# Side-chain swaps in a minibinder for dTDP-4-dehydrorhamnose 3,5-epimerase

The target is dTDP-4-dehydrorhamnose 3,5-epimerase from Acidimicrobiia.

Target sequence: MKATRSDAAGFAEVHEAYFSRVDPDAVRAWKRHSEMTVNVVVPVGHVRFVVAVDDETFQEFDLGPEHDYGRLTIEPGIWFGFKGGEEGGLVLNLANILHRPDEADGAELEHFDYIW

Starting binder sequence: MKEIKATAFKIKNGELYKIEVTAEEKDGKLIAKLKSPKFKKPVELAVYLDEELLKEDEETLARLVVLAAAYYDNGLKPFKLKELGPNVFELYD

Co-folded model of the target and the binder:
């Protein structure tokens, strides 16, 4: 299972677009999809995405036009969360499946020992 | 809610590149249709907004719909979007 930065073509399977506004310093974690491949960009502001590689190892991606302005792909089965920067940000997820409540899991912040 | 119609332009190597997007609200989401020189048939996207965003005015909703459609059309590669007039946009790097 893998989270990667990419500008490669994979959009042929995209059918859904999800917008979320993330307030400054707001944390939304932890989430895991069993079926959805997440393709996120942050076209406005700054949002830090954090991917749990294992219980103690994390990858951080600072997305935004003035930061790392690119696409982050998160494959199914990977726990991730995100935090709004000082200005907050707008998250756009271009997903490969329709959203269904039973394909996503949530966990409390304490599920991982990550310091936000 | 009224049908949203929007146009976005980009000039690339002296050549005009245009996409047209129409959208309408259905069941708490926006159903967008993208017409682009890259595709023979219009592409349909379901655009989901959180509750706060769905309550925005039509100009904001048009901007969001164009943004989603343009990212799709641009192969998920980032770009910036500037409003030139009501529901008319410029895409730039």
């Amino acid at each position: 299972m893998k989270a990667t930065r990419s500008d490669a073509a994979g959009f042929a399977e995209v059918h859904e677009a999800y917008f979320s506004r993330v307030d400054p310093d707001a944390v939304r974690a932890w989430k895991r999809h069993s079926e959805m491949t997440v393709n996120v960009v942050v076209p406005v502001g700054h949002v830090r995405f954090v991917v749990a590689v294992d219980d103690e190892t994390f990858q951080e991606f600072d997305l935004g036009p003035e930061h790392d302005y690119g696409r982050l792909t998160i494959e199914p089965g990977i726990w991730f969360g995100f935090k709004g920067g000082e200005e907050g940000g707008l998250v756009l997820n271009l997903a490969n499946i329709l959203h269904r409540p039973d394909e996503a899991d949530g966990a409390e912040l304490e599920h991982f020992d990550y310091i936000w | 809610m009224k049908e949203i119609k929007a146009t976005a332009f980009k000039i690339k190597n002296g050549e005009l590149y245009k996409i047209e997007v129409t959208a309408e609200e259905k069941d708490g989401k926006l159903i967008a249709k993208l017409k682009s020189p890259k595709f023979k048939k219009p592409v349909e996207l379901a655009v989901y907004l959180d509750e706060e965003l769905l309550k925005e005015d039509e100009e904001t909703l048009a901007r969001l719909v164009v943004l989603a459609a343009a990212y799709y059309d641009n192969g998920l590669k980032p770009f910036k979007l500037k409003e030139l007039g009501p529901n008319v946009f410029e895409l730039y790097d």

All structures and binding outcomes here are computed predictions, and none comes from an assay.

## L64M and F79I

Note on L64M with F79I: predicted binding goes up relative to the starting design. In the binder's second helix, flexible methionine lies against target F19, as leucine did. Loop residue 79 keeps its backbone hydrogen bond to target Y69. The gains appear elsewhere: binder G75 forms a backbone hydrogen bond with target G10, and binder L76 settles against that glycine. Neither swap can be credited alone. Both carry forward into the reference, the best design so far, on which each new variant is built and against which it is judged.

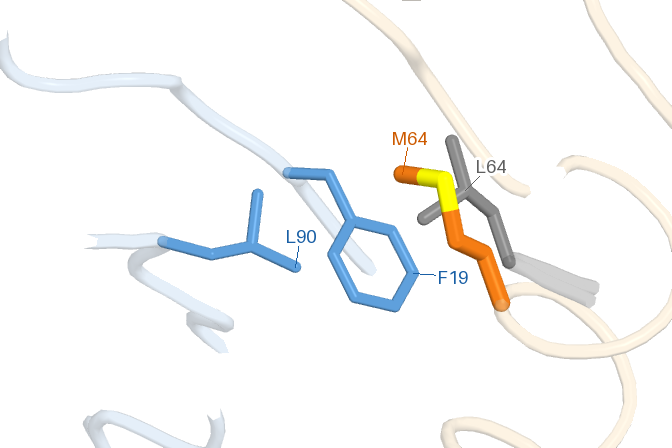
L64M beside target F19 and L90, with the old side chain in gray, the new one in orange and target residues in blue. Dashes in these pictures mark polar contacts in a single prediction; the text follows the consensus of the predictions, so the two can differ.

## E56Q and M64D

With E56Q and M64D, predicted binding weakens sharply. E56, in the binder's first helix, forms a salt bridge with target R21, which neutral glutamine only grazes. Aspartate 64 still meets target F19, but places a charge against a nonpolar ring, where shedding water is probably costly. Either swap could account for the loss.

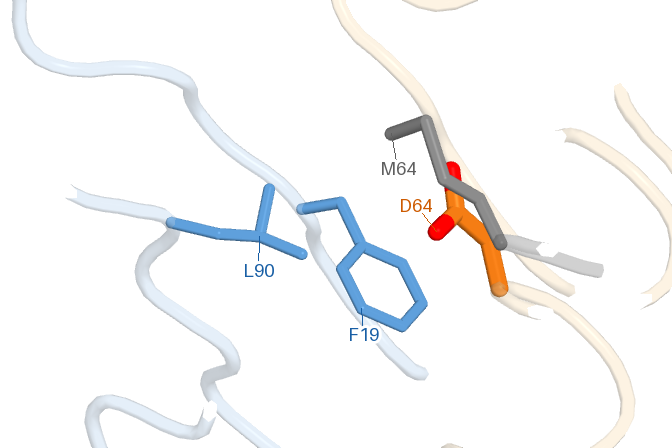
M64D with target F19 and L90.

## L45A and M64F

Variant L45A with M64F, scored against the target: a large loss in predicted affinity. On the binder's fourth strand, alanine 45 still touches target H15, while phenylalanine 64 reaches both target F19 and L90. However, the binder shifts position and its loop lets go of target G10. The rigid ring may be hard to accommodate, or the shorter side chain may give too little support.

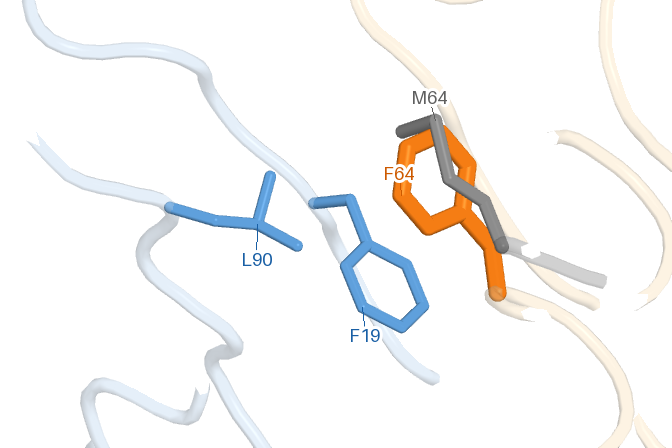
M64F with target F19 and L90.

## K77R

Note on K77R: predicted binding stays put. This binder loop residue rests against target D7, A8 and A9 as either lysine or arginine. Both are long and positively charged, which plausibly suits a site beside an aspartate. The reference keeps lysine.

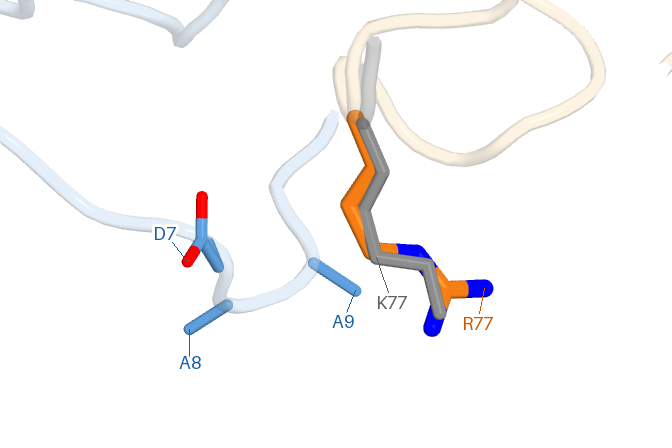
K77R with target D7, A8 and A9.

## L76Y

With L76Y, modelled binding weakens. In the binder's loop, leucine nestles among target G10, V14, N39, R71 and L94. Tyrosine keeps the backbone hydrogen bond to R71 and the packing against L94, but gives up the rest. A long, flat ring seems a poorer fit here than a compact, branched side chain.

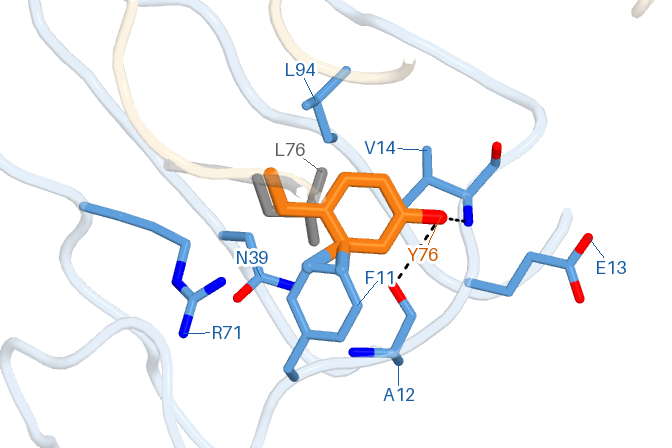
L76Y among target residues including V14, N39, R71 and L94.

## Y48L and Y71M

Variant Y48L with Y71M, scored against the target: essentially no change in predicted affinity. Binder residue 48 pairs its backbone with target A17 and F19 and lays its side chain over E16 and Y18, and leucine preserves all of this. In the second helix, methionine 71 keeps target V41 and L94, trading L92 for R71. Sizeable nonpolar side chains apparently can stand in for these tyrosines, though neither swap is kept.

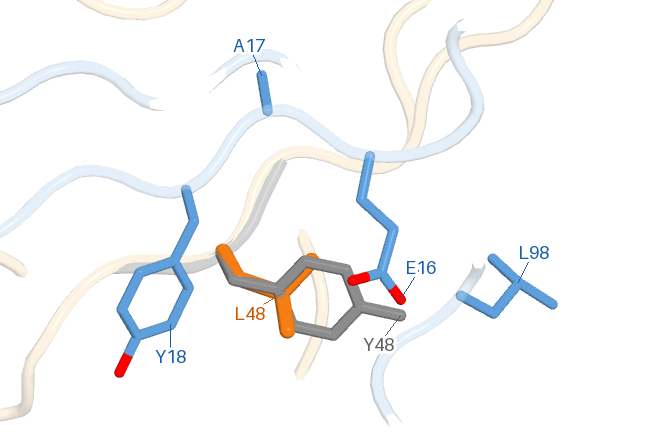
Y48L with target E16, A17, Y18 and L98.

## L53A

Note on L53A: predicted binding goes down steeply. From the binder's first helix, leucine covers target F19, S20, R21 and L90, whereas alanine only brushes F19 and R21. This lone swap suggests that covering the patch matters a great deal. The binder's distant loop also loses its hold on target G10.

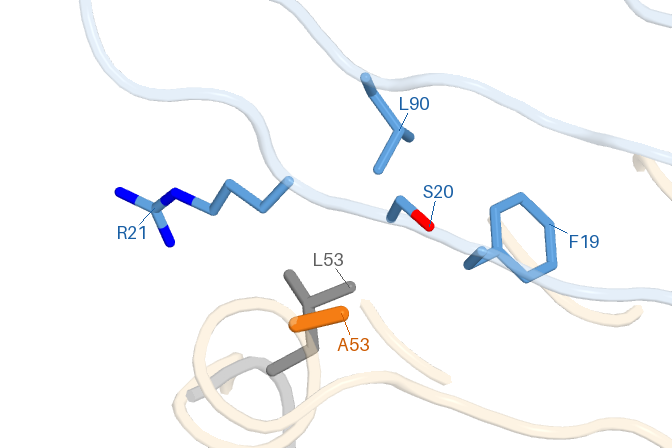
L53A with target F19, S20, R21 and L90.

## V47S and Y48D

With V47S and Y48D, predicted binding weakens drastically, and no reliable bound arrangement emerges. In the reference, binder V47 rests on target F19 while Y48 covers target E16 and Y18. Serine offers less nonpolar surface, and aspartate would bring a negative charge near E16. Both are also poor strand formers, so pairing with the target may suffer.

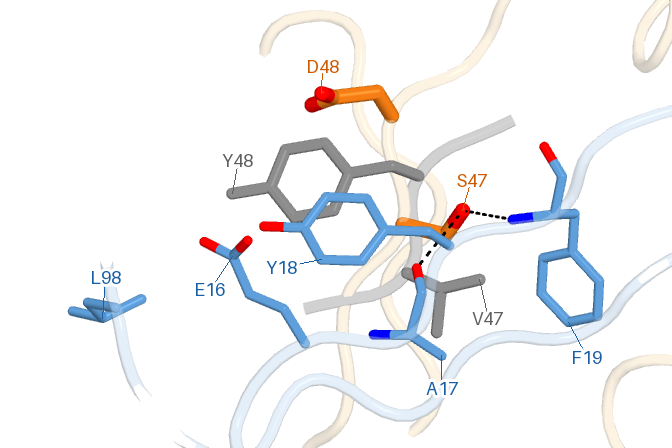
V47S and Y48D with target E16, A17, Y18 and F19.

## L53M and E56K

Variant L53M with E56K, scored against the target: a loss in predicted affinity. Methionine 53 keeps target F19 but no longer reaches S20, R21 or L90. Lysine 56 forfeits the salt bridge to target R21 and finds no lasting partner, as might be expected when both carry positive charges. Reduced packing and reversed charge could each contribute.

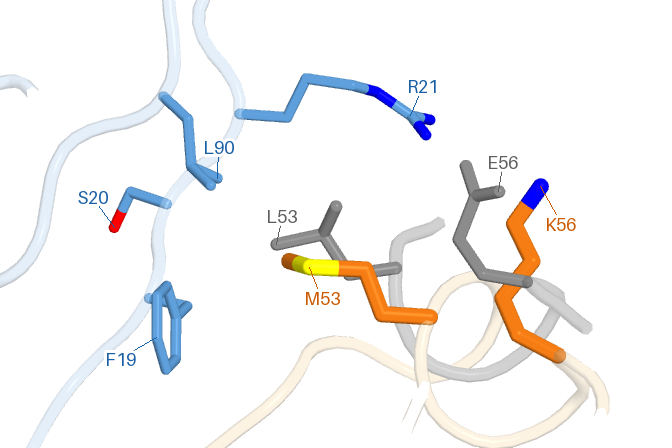
L53M and E56K with target F19, S20, R21 and L90.

## L49H and Y71E

Note on L49H with Y71E: predicted binding falls steeply, and the binder cannot be placed with confidence. In the reference, binder L49 lies on target F19 and binder Y71 on target V41, L92 and L94. Both swaps bring polar groups to greasy surfaces. Methionine is tolerated at 71 in an earlier pair, so glutamate's charge is a plausible problem, but the histidine may matter too.

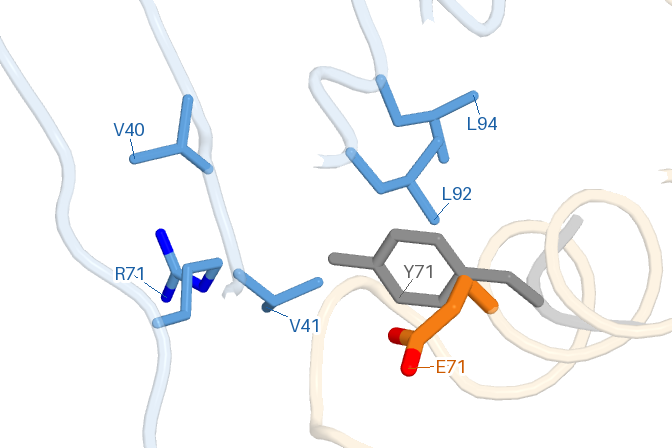
Y71E with target V40, V41, R71, L92 and L94.

## V47W and E56D

With V47W and E56D, modelled binding weakens greatly, leaving no dependable picture of the complex. Tryptophan is much bulkier than the binder valine that sits against target F19 and may crowd the paired strands. Aspartate keeps the charge of E56 but has less reach toward target R21. Without a trustworthy structure, both explanations are tentative.

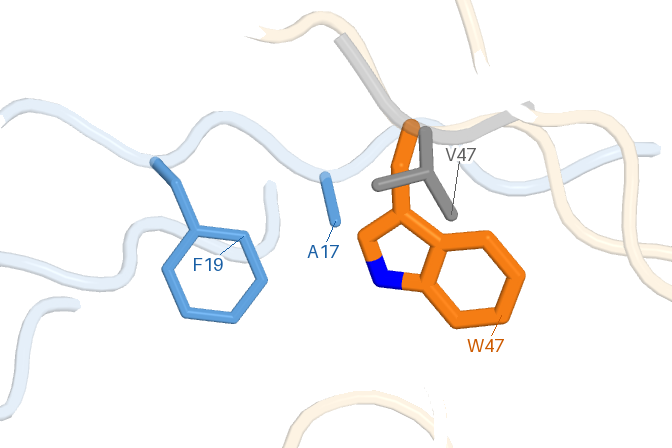
V47W with target A17 and F19.

## L76D

Variant L76D, scored against the target: a large loss in predicted affinity. Aspartate gives up leucine's packing and its backbone hydrogen bond to target R71, which it now scarcely touches. The binder's neighbouring G75 and K77 lose contacts as well. A nearby arginine does not make this a good home for an acid, probably because the site needs nonpolar filling.

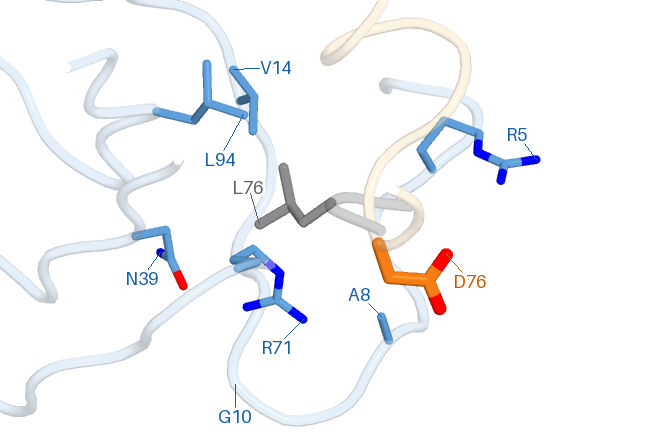
L76D among target residues including G10, V14, N39, R71 and L94.

## A46E and L49E

Note on A46E with L49E: predicted binding goes down. On the binder's strand, glutamate 46 keeps the backbone bonds to target H15 and A17 and adds contact with V14. Glutamate 49 stays against target F19 and gains a salt bridge to R21. Meanwhile, binder L53 comes away from target F19 and S20, and the loop's bond to G10 disappears. The new ion pair seems not to repay what is lost.

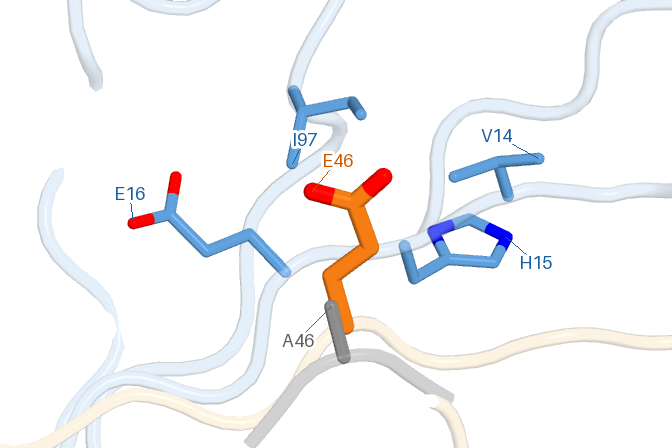
A46E with target V14, H15, E16 and I97.

## V47P and Y48F

With V47P and Y48F, predicted binding weakens severely, and no convincing complex forms in the model. Phenylalanine retains the ring that covers target E16 and Y18. Proline, replacing the valine against target F19, lacks a backbone NH and tends to distort strands. It is the likelier cause, although the swaps are not tested separately.

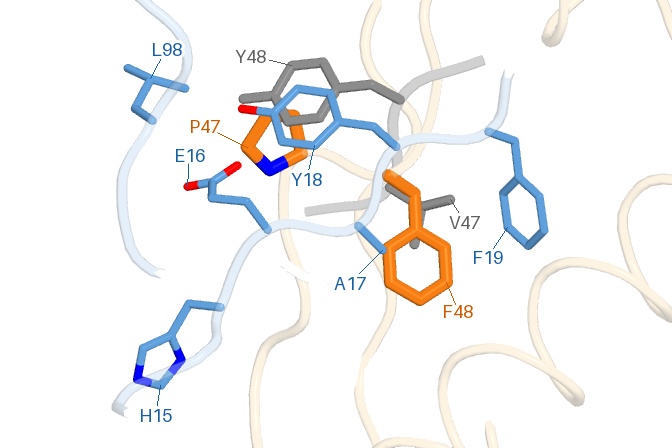
V47P and Y48F laid onto the earlier design's pose, with target residues including E16, A17, Y18 and F19.

## A46D

Variant A46D, scored against the target: no appreciable change in predicted affinity. The binder's backbone bonds to target H15 and A17 persist, even with the new negative charge near target E16. Position 46 seems to work mainly through its backbone. That hints at L49E as the costly half of the earlier glutamate pair, though aspartate is an imperfect stand-in for glutamate. The reference keeps alanine.

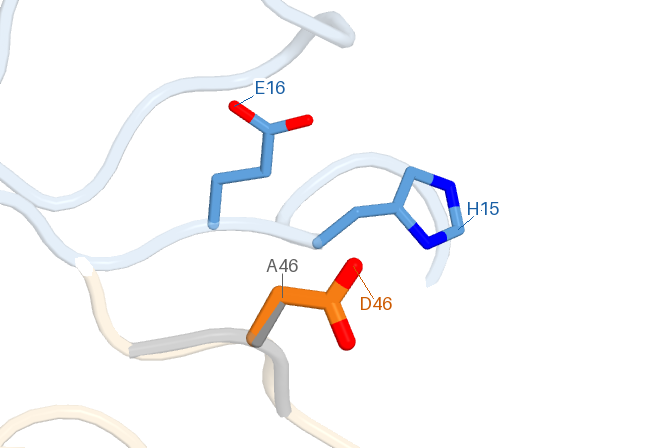
A46D with target H15 and E16.

## L76Q

Note on L76Q: predicted binding goes down. Like tyrosine, glutamine keeps the backbone bond to target R71 and contact with L94, but loses G10, V14 and N39. It is close to leucine in size, so the binder's loop probably depends on nonpolar character as well as shape.

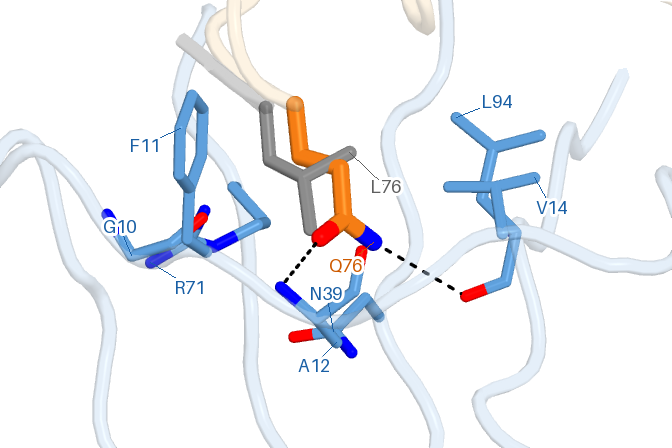
L76Q among target residues including G10, V14, N39, R71 and L94.

## I79Y

With I79Y, predicted binding improves. Binder residue 79 makes the same backbone hydrogen bond to target Y69 as before. The difference appears next door, where binder K80 now lies against target P65 and hydrogen-bonds to its backbone. Tyrosine may help position this stretch of chain, but its own contacts do not explain the gain. This variant becomes the reference.

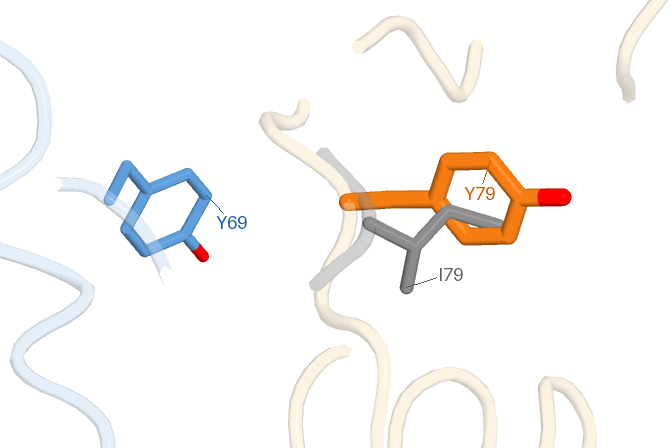
I79Y with target Y69.

## A68G

Variant A68G, scored against the target: a large loss in predicted affinity. From the binder's second helix, alanine's methyl group fits against target F19 and L92, while glycine hardly meets F19. The binder shifts, losing contacts with target H15 and G10. Removing the methyl probably leaves a gap, and glycine may also loosen the helix. Alanine stays.

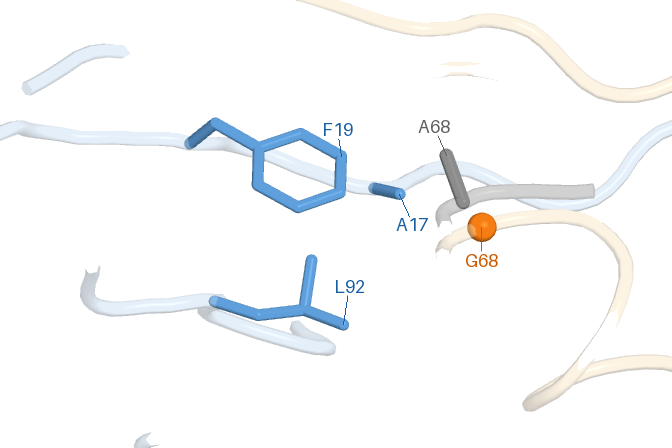
A68G with target A17, F19 and L92.

## The final design

The best design overall is the I79Y variant, which differs from the start by L64M and F79Y. Its predicted binding is far better than the starting design's, and its interface is modelled with confidence.

Final binder sequence: MKEIKATAFKIKNGELYKIEVTAEEKDGKLIAKLKSPKFKKPVELAVYLDEELLKEDEETLARMVVLAAAYYDNGLKPYKLKELGPNVFELYD

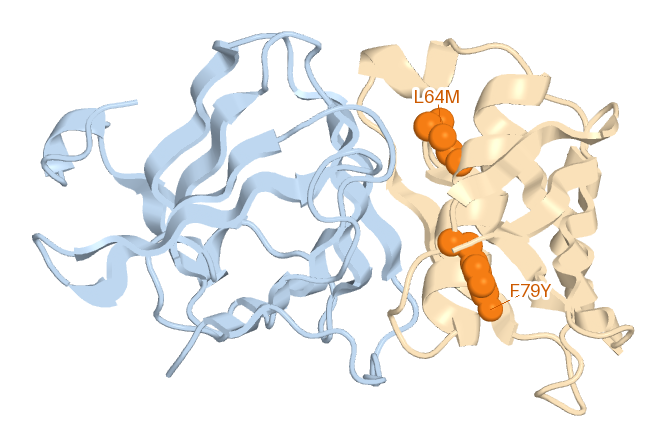
The whole final complex, with the target in pale blue, the binder in pale orange and the side chains that differ from the start as orange spheres.

## What this target wants from a binder

The predictions favor a binder strand that pairs with target H15, A17 and F19 through the backbones of residues 46 and 48. Position 46 tolerates aspartate, and 48 appears to accept leucine as well as tyrosine. Valine is the safest choice at 47, since every variant replacing it, always alongside another swap, loses its reliable placement.

Around target F19, L90 and L92, the predictions favor closely fitted nonpolar side chains from binder V47, L49, L53, M64 and A68. Single swaps give the clearest evidence for leucine at 53 and alanine at 68, where trimming either is very costly. Binder position 71 suits tyrosine or, apparently, methionine over target V41 and L94. Glutamate at 56 is worth keeping for its salt bridge to target R21, although it is never changed alone.

In the binder's loop, the predictions favor leucine at 76 over tyrosine, glutamine and especially aspartate, allow lysine or arginine at 77, and prefer tyrosine to isoleucine at 79. The backbone bond from binder G75 to target G10 disappears in every weaker variant that can still be placed, making it a useful sign of a well-seated loop.

The changes to avoid, by these predictions, are those that shrink the side chains covering target F19 or put charges on nonpolar patches, and probably also those that crowd the interface or kink the pairing strand.